The target is a protein containing a BetI-type transcriptional repressor C-terminal domain, and the binder is an antibody Fv.

Target sequence: MNSSPPPLSLSITYKQAQRLTHYIQIFRRFAWENIEPTAERNAELRALQALHGRIMSKMDQHNESITLSIMPDERLAMKMMISHVLGRYQVSAATRERTLAIADLTALKSFLDGN

Starting design: VH: EVQLQQSGPELVKPGASVKMSCKASGYTFTSYAMHWVKQKPGQGLEWIGYIAPKSGYTKYNEKFKGKATLTSDKSSSTAYMELSSLTSEDSAVYYCARLSKLYYWGQGTLVTVSA VL: DIVMTQSPATLSVTPGDRVSLSCRASQSINDFLHWYRQKSHESPRLLIKYADELVSGIPSRFSGSGSGSDFTLSINSVEPEDVGVYYCQNHYDFLLTFGSGTKLEIK

Modelled complex:
């Protein structure tokens, strides 16, 4: 039986959501420039595009806490995004942005790996 | 140095087909999609589609499905576009282009459909 | 499909003028918008990628701005060599649609 796992529920702050949209766009630019545009790559980017749109829609409500439903195909795409963007920040200059990004992405990776 | 060298101009009759080529040099052909773009005389640019040479995957603008067929030959680093059932509306310059990382355009192939 | 609308269709200017060319997408494309210039009898040339990133070798008088669905290409002091047609291109969804173009002419 090829049933998909259920969506994951992720709760984050408004500011964490803002930063997550930024991480998604970093990866999408990288993928356009560096990953062969196969059906698989396009599907992963489309999943991240859909997630980005839902984050933006939730942010328009201006709540301090945002709950996201992470679909199975979005989980896979997020793992790729996290791996790339985390690695990028780990070799960057020590700034407040780097510190927040490593914390955000490490926590998100643990969340996805634990579920 | 990267170059995209396109085949020469074509004068063809309505109802016929034409196949044009785009030979890539100076980069790894299979690492990047080859895009095709139409430009009618005195008019703007229309994206036709692309082929990913490694896998053979193609993506088309819906307007050009059934009109254009994209293929490639990895061994000669050459992309091809065939246009079928030609009409005067197909008279245009056709460009091949690499549209990622560094951007390169061929010199264009003029197709003239004349009764 | 994402439709890219450019205005004005033609812009006639005097050298030294500051000009702005508009491009509007039919839905949000974030900053996945590129600008090209095509001179007469030449292939298009990329000027700006991702809305505001000036391509290496393009003069600094060119700049881009905007995000979402409204984008602007600016030339802060037009030179005679800038004549040509300017196209915006959607790079967001996998159907790489072009705008209709803005023709820049010298009076």
């Amino acid at each position: 039986m090829n049933s998909s796992p259920p969506p994951l529920s992720l709760s984050i702050t408004y500011k964490q959501a803002q930063r997550l949209t930024h991480y998604i766009q970093i990866f999408r630019r990288f993928a356009w420039e560096n990953i062969e545009p196969t059906a698989e790559r396009n599907a992963e980017l489309r999943a991240l595009q859909a997630l980005h749109g839902r984050i933006m829609s939730k942010m328009d409500q201006h709540n301090e806490s945002i709950t996201l439903s992470i679909m199975p195909d979005e989980r896979l795409a997020m793992k790729m995004m996290i791996s790339h963007v985390l690695g990028r920040y780990q070799v960057s200059a020590a700034t407040r942005e780097r510190t927040l990004a490593i914390a955000d992405l490490t926590a998100l990776k643990s969340f996805l790996d634990g579920n | 140095e990267v170059q995209l060298q396109q085949s020469g101009p074509e004068l063809v009759k309505p109802g016929a087909s034409v196949k044009m080529s785009c030979k890539a040099s100076g980069y790894t052909f299979t690492s990047y999609a080859m895009h095709w773009v139409k430009q009618k005389p005195g008019q703007g640019l229309e994206w036709i589609g692309y082929i990913a040479p490694k896998s053979g995957y193609t993506k088309y603008n819906e307007k050009f499905k059934g009109k254009a067929t994209l293929t490639s030959d990895k061994s000669s680093s050459t992309a091809y576009m065939e246009l079928s059932s030609l009409t005067s509306e197909d008279s245009a310059v056709y460009y091949c282009a690499r549209l990622s990382k560094l951007y390169y355009w061929g010199q264009g192939t003029l197709v003239t459909v004349s009764a | 499909d994402i439709v890219m609308t450019q205005s004005p269709a033609t812009l006639s200017v005097t050298p030294g003028d500051r000009v702005s060319l508009s491009c509007r997408a039919s839905q949000s494309i974030n900053d996945f918008l590129h600008w090209y210039r095509q001179k007469s009898h030449e292939s298009p040339r990329l000027l700006i990628k991702y809305a505001d990133e000036l391509v290496s070798g393009i003069p600094s008088r060119f700049s881009g701005s905007g995000s979402g669905s409204d984008f602007t290409l600016s030339i802060n002091s037009v030179e005679p060599e800038d004549v040509g047609v300017y196209y915006c291109q959607n790079h967001y969804d996998f159907l790489l649609t072009f705008g209709s173009g803005t023709k820049l002419e010298i009076k």

The site is mostly helical. Gln25, Arg28, Arg29 and Glu33 offer polar and charged groups around Trp32, followed by a loop from Glu36 to Thr38 and a helix bearing Asn42, Leu45, Arg46, Gln49 and His52.

Numbering is sequential along each chain. Binder residues are marked VH or VL, and unmarked residues belong to the target. Each trial is compared with the parent, the best design so far. All structures and binding outcomes here are computational predictions, not measurements.

## Trial 1

Should you prioritize VH Ser55Thr when choosing binders to make?

Prediction: No, expected binding falls. VH Ser55, in CDR-H2, only grazes Glu36 and Thr38. The threonine cannot be placed reliably, so contacts do not explain the decline.

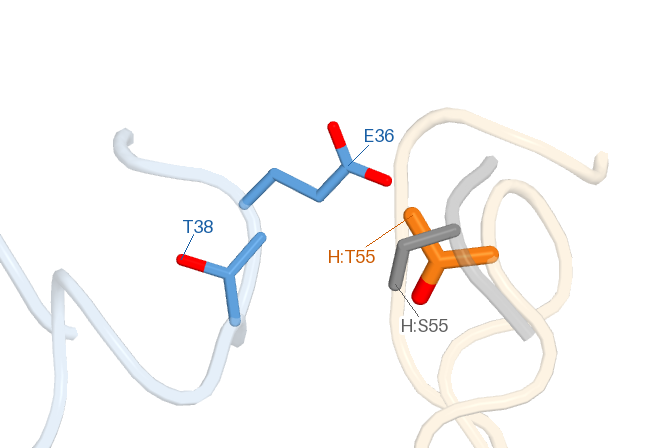
VH Ser55Thr, with the old side chain gray, the new one orange, and target Glu36 and Thr38 blue. These views use one predicted model apiece and draw its polar contacts as dashes; some don't hold up in repeat predictions, and the text doesn't count them.

## Trial 2

What is the binding outcome of VL Asp31Glu?

Prediction: A computed improvement. This CDR-L1 position keeps its salt bridge to Arg29 and adds a hydrogen bond to Gln25, probably because glutamate reaches farther. Nearby, VL Asn30 gains a hydrogen bond to Arg28 as VL Tyr92 lets go of it. Trp32 gains a hydrogen bond with VL His91 and packing with VL Leu96, but loses packing with VL Phe32. This variant becomes the parent.

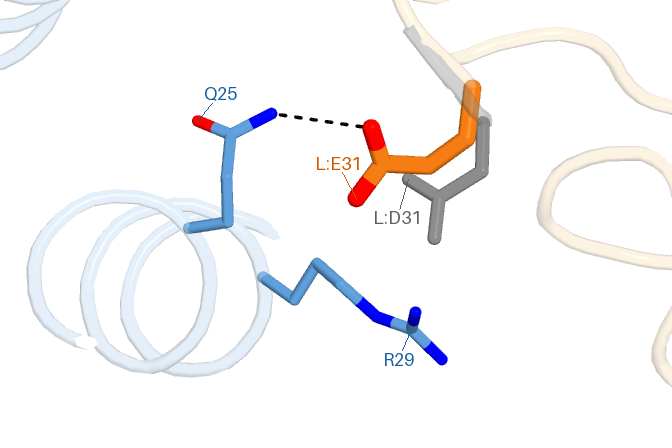
VL Asp31Glu with target Gln25 and Arg29.

## Trial 3

How would VL His91Asn change engagement with the target?

Prediction: Modelled engagement is about the same, so the parent stays. VL His91, in CDR-L3, hydrogen-bonds to Trp32 and rests against it, while asparagine hardly reaches it. Those side-chain contacts appear dispensable.

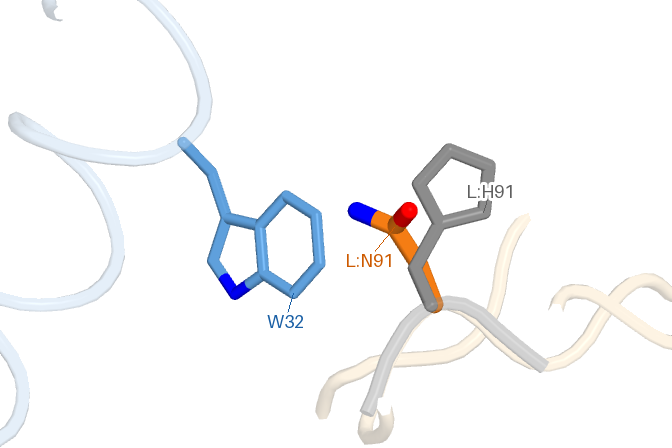
VL His91Asn with target Trp32.

## Trial 4

Is VL His91Tyr a gain, a loss or neutral for binding?

Prediction: Neutral, and the mutation is not kept. Tyrosine still lies against Trp32, with a backbone hydrogen bond replacing histidine's side-chain one. VH Tyr103 gains a hydrogen bond to Glu33 and VL Phe32 regains Trp32, so extra contacts need not mean a better design.

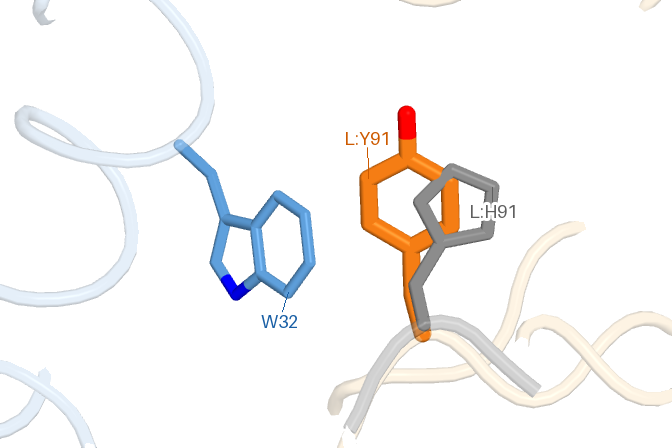
VL His91Tyr with target Trp32.

## Trial 5

Is VL Leu96Asn likely to hurt the interaction?

Prediction: No, it is expected to stay about the same, and the parent is retained. Asparagine gives up leucine's CDR-L3 packing against Trp32, and the VL His91 hydrogen bond goes too. Neither contact seems essential.

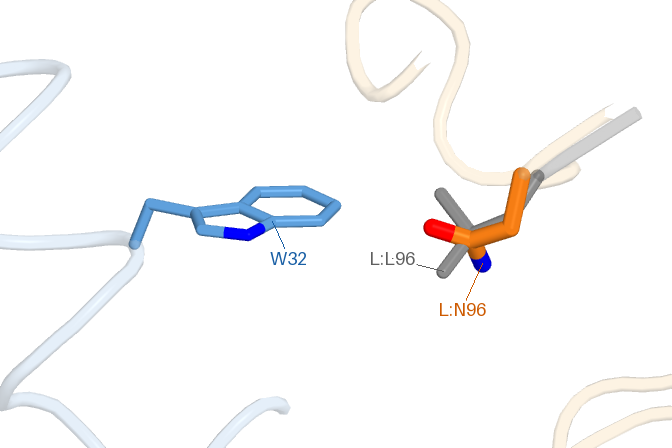
VL Leu96Asn with target Trp32.

## Trial 6

Is complex formation favoured or disfavoured by VL Asn30Glu?

Prediction: Favoured in the model. Asparagine at this CDR-L1 position hydrogen-bonds to Arg28. Glutamate makes that a salt bridge, hydrogen-bonds to Gln25 and His52, and rests against His52. Its charge and length plausibly let it link both helices. VL Phe32 trades Arg29 for Trp32, and VL His91 now holds Trp32 by a backbone hydrogen bond alone. The new parent carries VL Asn30Glu + VL Asp31Glu.

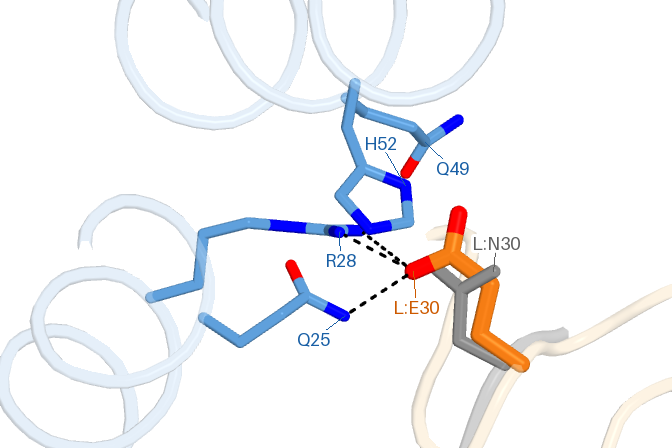
VL Asn30Glu with target Gln25, Arg28, Gln49 and His52.

## Trial 7

Does VH Tyr57Phe deserve priority?

Prediction: Not particularly; computed binding is essentially unchanged, and the parent stays. Either ring at this CDR-H2 position covers Pro37, Thr38 and Ala39, suggesting that the hydroxyl adds little.

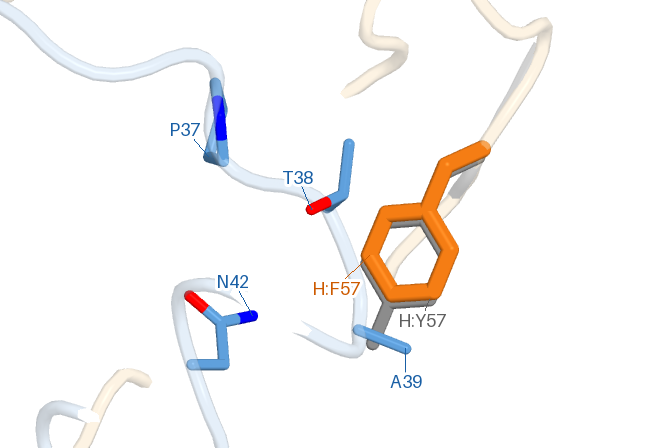
VH Tyr57Phe with target Pro37, Thr38, Ala39 and Asn42.

## Trial 8

What does VH Ser100Thr do to binding?

Prediction: No meaningful shift is expected, and the mutation is left out. Both serine and threonine at this CDR-H3 position merely brush Trp32 and Glu33, so the added methyl apparently finds little to do.

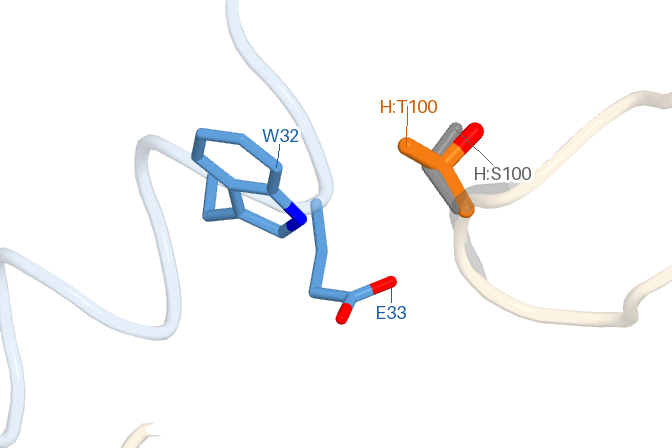
VH Ser100Thr with target Trp32 and Glu33.

## Trial 9

How would VL Glu30Ile alter engagement?

Prediction: It greatly weakens modelled engagement. Isoleucine touches Gln25 and His52 but cannot reproduce glutamate's hydrogen bonds or its salt bridge to Arg28. The parent's salt bridge from framework VL Lys49 to Glu33 also disappears. Although neighbours recover some arginine contacts, this patch seems to need a polar partner. The parent stands.

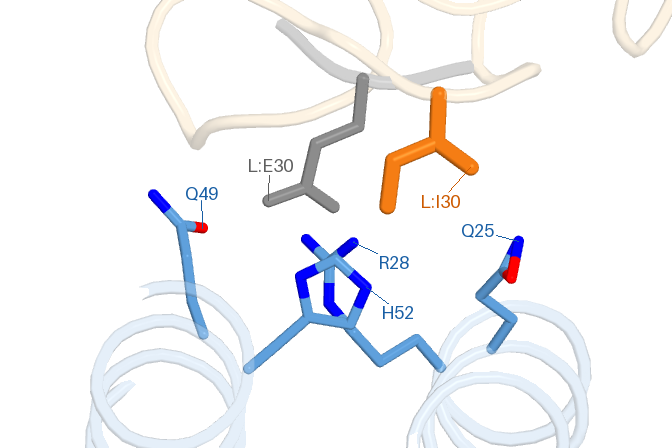
VL Glu30Ile with target Gln25, Arg28, Gln49 and His52.

## Trial 10

Would you label VL Tyr50Lys a gain, a loss or neutral?

Prediction: A large loss, so tyrosine stays. In CDR-L2, VL Tyr50 lies against Arg29 and hydrogen-bonds to Glu33. Lysine has no dependable modelled position, leaving repulsion by Arg29 only a possible explanation.

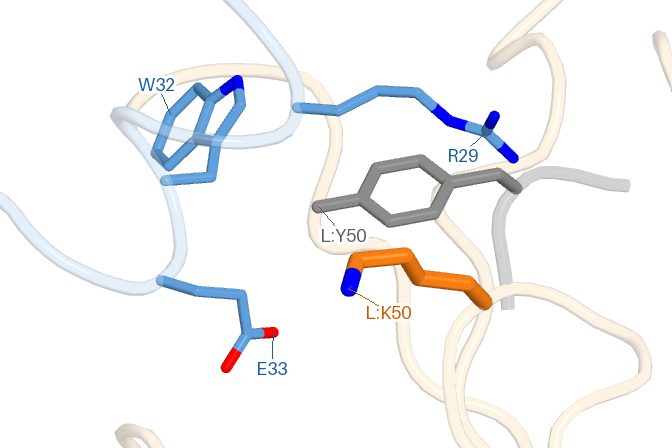
VL Tyr50Lys with target Arg29, Trp32 and Glu33.

## Trial 11

Would VL Tyr50Leu harm the interaction?

Prediction: Yes, it is expected to, and the parent is kept. Leucine preserves packing against Arg29 but cannot hydrogen-bond to Glu33, and VL Glu30 loses its packing against His52. Both replacements suggest that tyrosine's combination of ring and hydroxyl matters here.

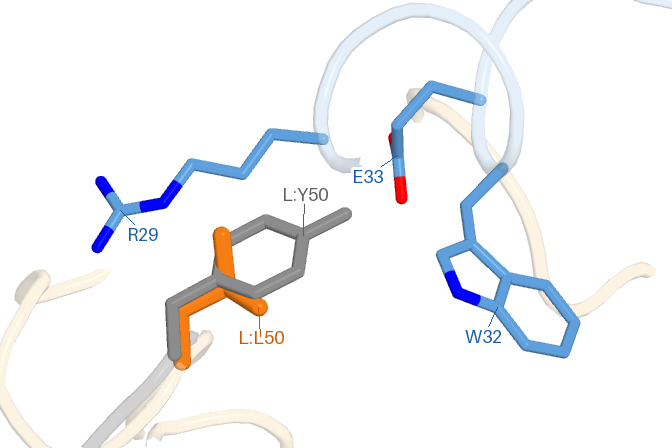
VL Tyr50Leu with target Arg29, Trp32 and Glu33.

## Trial 12

Does VL Phe32Leu favour or disfavour complex formation?

Prediction: Formation is strongly disfavoured in the model, so phenylalanine stays. Its CDR-L1 ring sits against Arg28 and Trp32, whereas leucine scarcely meets Arg28. VL Glu31 packing against Arg29 and the VL His91 backbone bond are also lost. A flat aromatic face probably suits arginine and tryptophan better than a branched chain does.

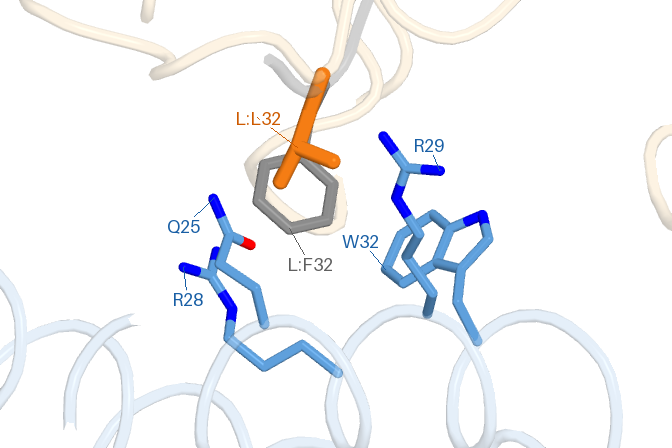
VL Phe32Leu with target Gln25, Arg28, Arg29 and Trp32.

## Trial 13

Should VH Ser100Lys be a priority to make?

Prediction: No, computed binding falls, and the parent remains. Lysine lies against Glu33 and Asn34, where serine only skims Trp32 and Glu33. These contacts do not explain the drop, though threonine's neutrality suggests that small, uncharged residues fit better.

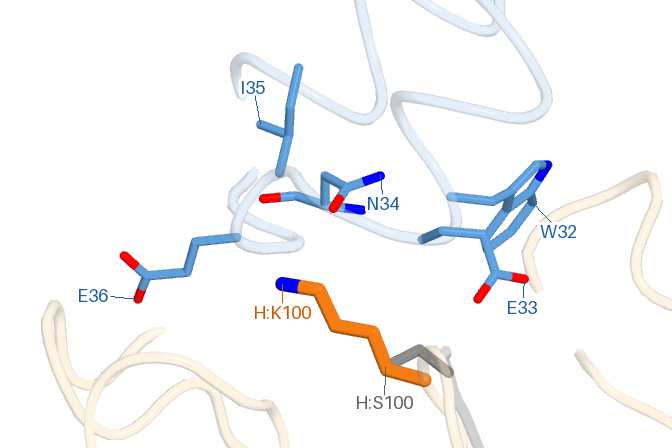
VH Ser100Lys with target residues Trp32 through Glu36.

## Trial 14

What binding outcome follows from VL Phe32Gly?

Prediction: A large computed reduction, so the parent stands. Removing the ring ends its packing against Arg28 and Trp32, and glycine makes no lasting contact. The salt bridges from VL Glu30 to Arg28 and VL Lys49 to Glu33 vanish, although VL Tyr92 regains Arg28. As the leucine result also suggests, the ring may help organize its neighbours.

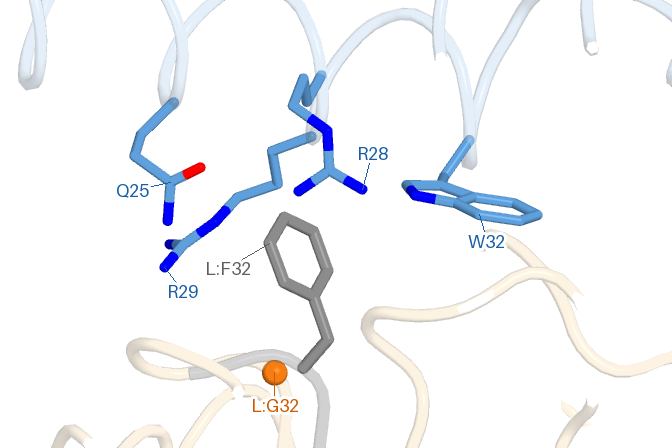
VL Phe32Gly with target Gln25, Arg28, Arg29 and Trp32.

## Trial 15

How does VL Glu31Tyr affect engagement?

Prediction: Modelled engagement weakens sharply, and glutamate is retained. Tyrosine touches Gln25 and Arg29 but forfeits the hydrogen bond and salt bridge. VL Phe32 and VL His91 lose their Trp32 contacts, and VL Lys49 its salt bridge. Bulk appears to be a poor substitute for negative charge beside Arg29.

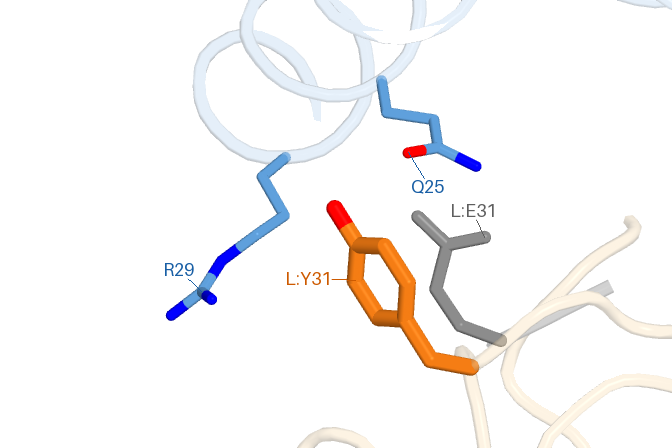
VL Glu31Tyr with target Gln25 and Arg29.

## Trial 16

Does VL Tyr92Ser count as a gain, a loss or neutral?

Prediction: A loss, leaving the parent in place. This CDR-L3 tyrosine leans on Gln49, which serine hardly reaches, and the VL His91 backbone bond to Trp32 also goes. A large side chain probably helps span the gap.

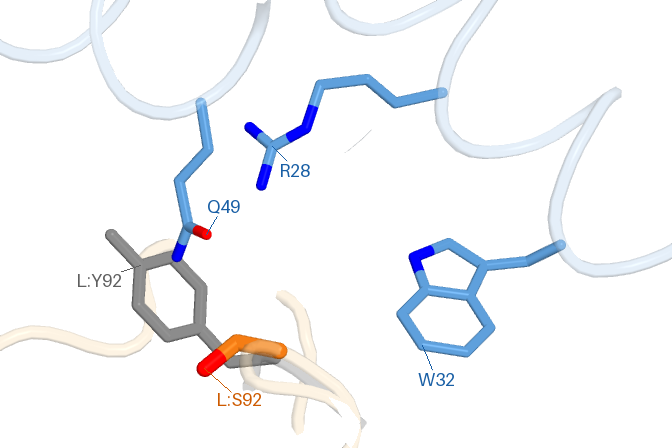
VL Tyr92Ser with target Arg28, Trp32 and Gln49.

## Trial 17

Is VL Phe94Trp likely to hurt the interaction?

Prediction: Yes, expected binding is weaker, and the mutation is dropped. This CDR-L3 phenylalanine nestles among Trp32, Asn42, Leu45 and Arg46. Tryptophan loses Leu45, while VL Leu96 loses Trp32 and VL His91 trades its backbone bond for packing. The larger ring may fit less well, even though VH Lys59 no longer sits near the like-charged Arg46.

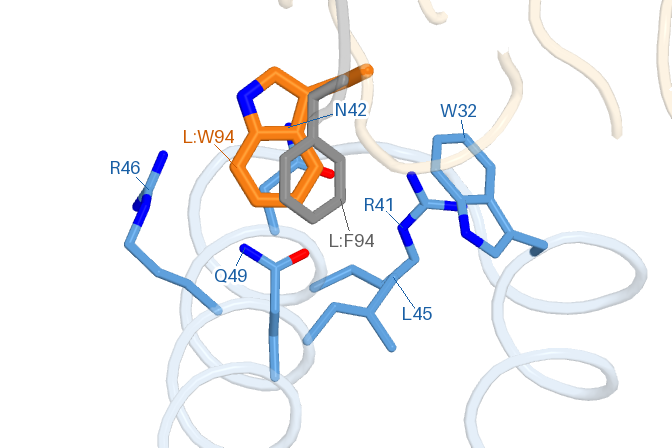
VL Phe94Trp with target Trp32, Asn42, Leu45 and Arg46.

## What the target wants

The best design is VL Asn30Glu + VL Asp31Glu. It is predicted to be far better than the start, with moderate confidence in its modelled interface.

Final design: VH: EVQLQQSGPELVKPGASVKMSCKASGYTFTSYAMHWVKQKPGQGLEWIGYIAPKSGYTKYNEKFKGKATLTSDKSSSTAYMELSSLTSEDSAVYYCARLSKLYYWGQGTLVTVSA VL: DIVMTQSPATLSVTPGDRVSLSCRASQSIEEFLHWYRQKSHESPRLLIKYADELVSGIPSRFSGSGSGSDFTLSINSVEPEDVGVYYCQNHYDFLLTFGSGTKLEIK

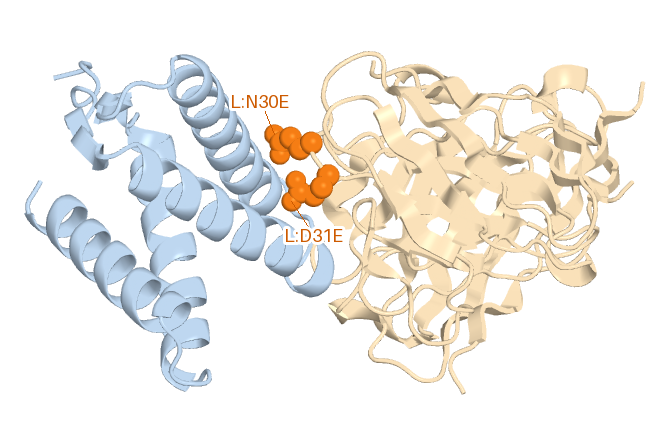
The final complex, with the target pale blue, the binder pale orange and the side chains changed from the start as orange spheres.

The predictions favour long acidic side chains in CDR-L1: VL Glu30 for Arg28 and His52, and VL Glu31 for Arg29, with both reaching Gln25. They also favour keeping specific aromatics: VL Phe32 against Arg28 and Trp32, VL Tyr50 at Arg29 and Glu33, VL Tyr92 at Gln49, and VL Phe94 among Trp32, Asn42, Leu45 and Arg46.

CDR-H2 covers the loop around Pro37, where VH position 57 accepts tyrosine or phenylalanine. VL positions 91 and 96 tolerate the replacements tried, without benefit. The predictions argue against replacing the CDR-L1 acids with hydrophobic or aromatic residues, removing the rings at VL 32, 50 or 92, enlarging VL Phe94, or introducing threonine at VH 55 or lysine at VH 100.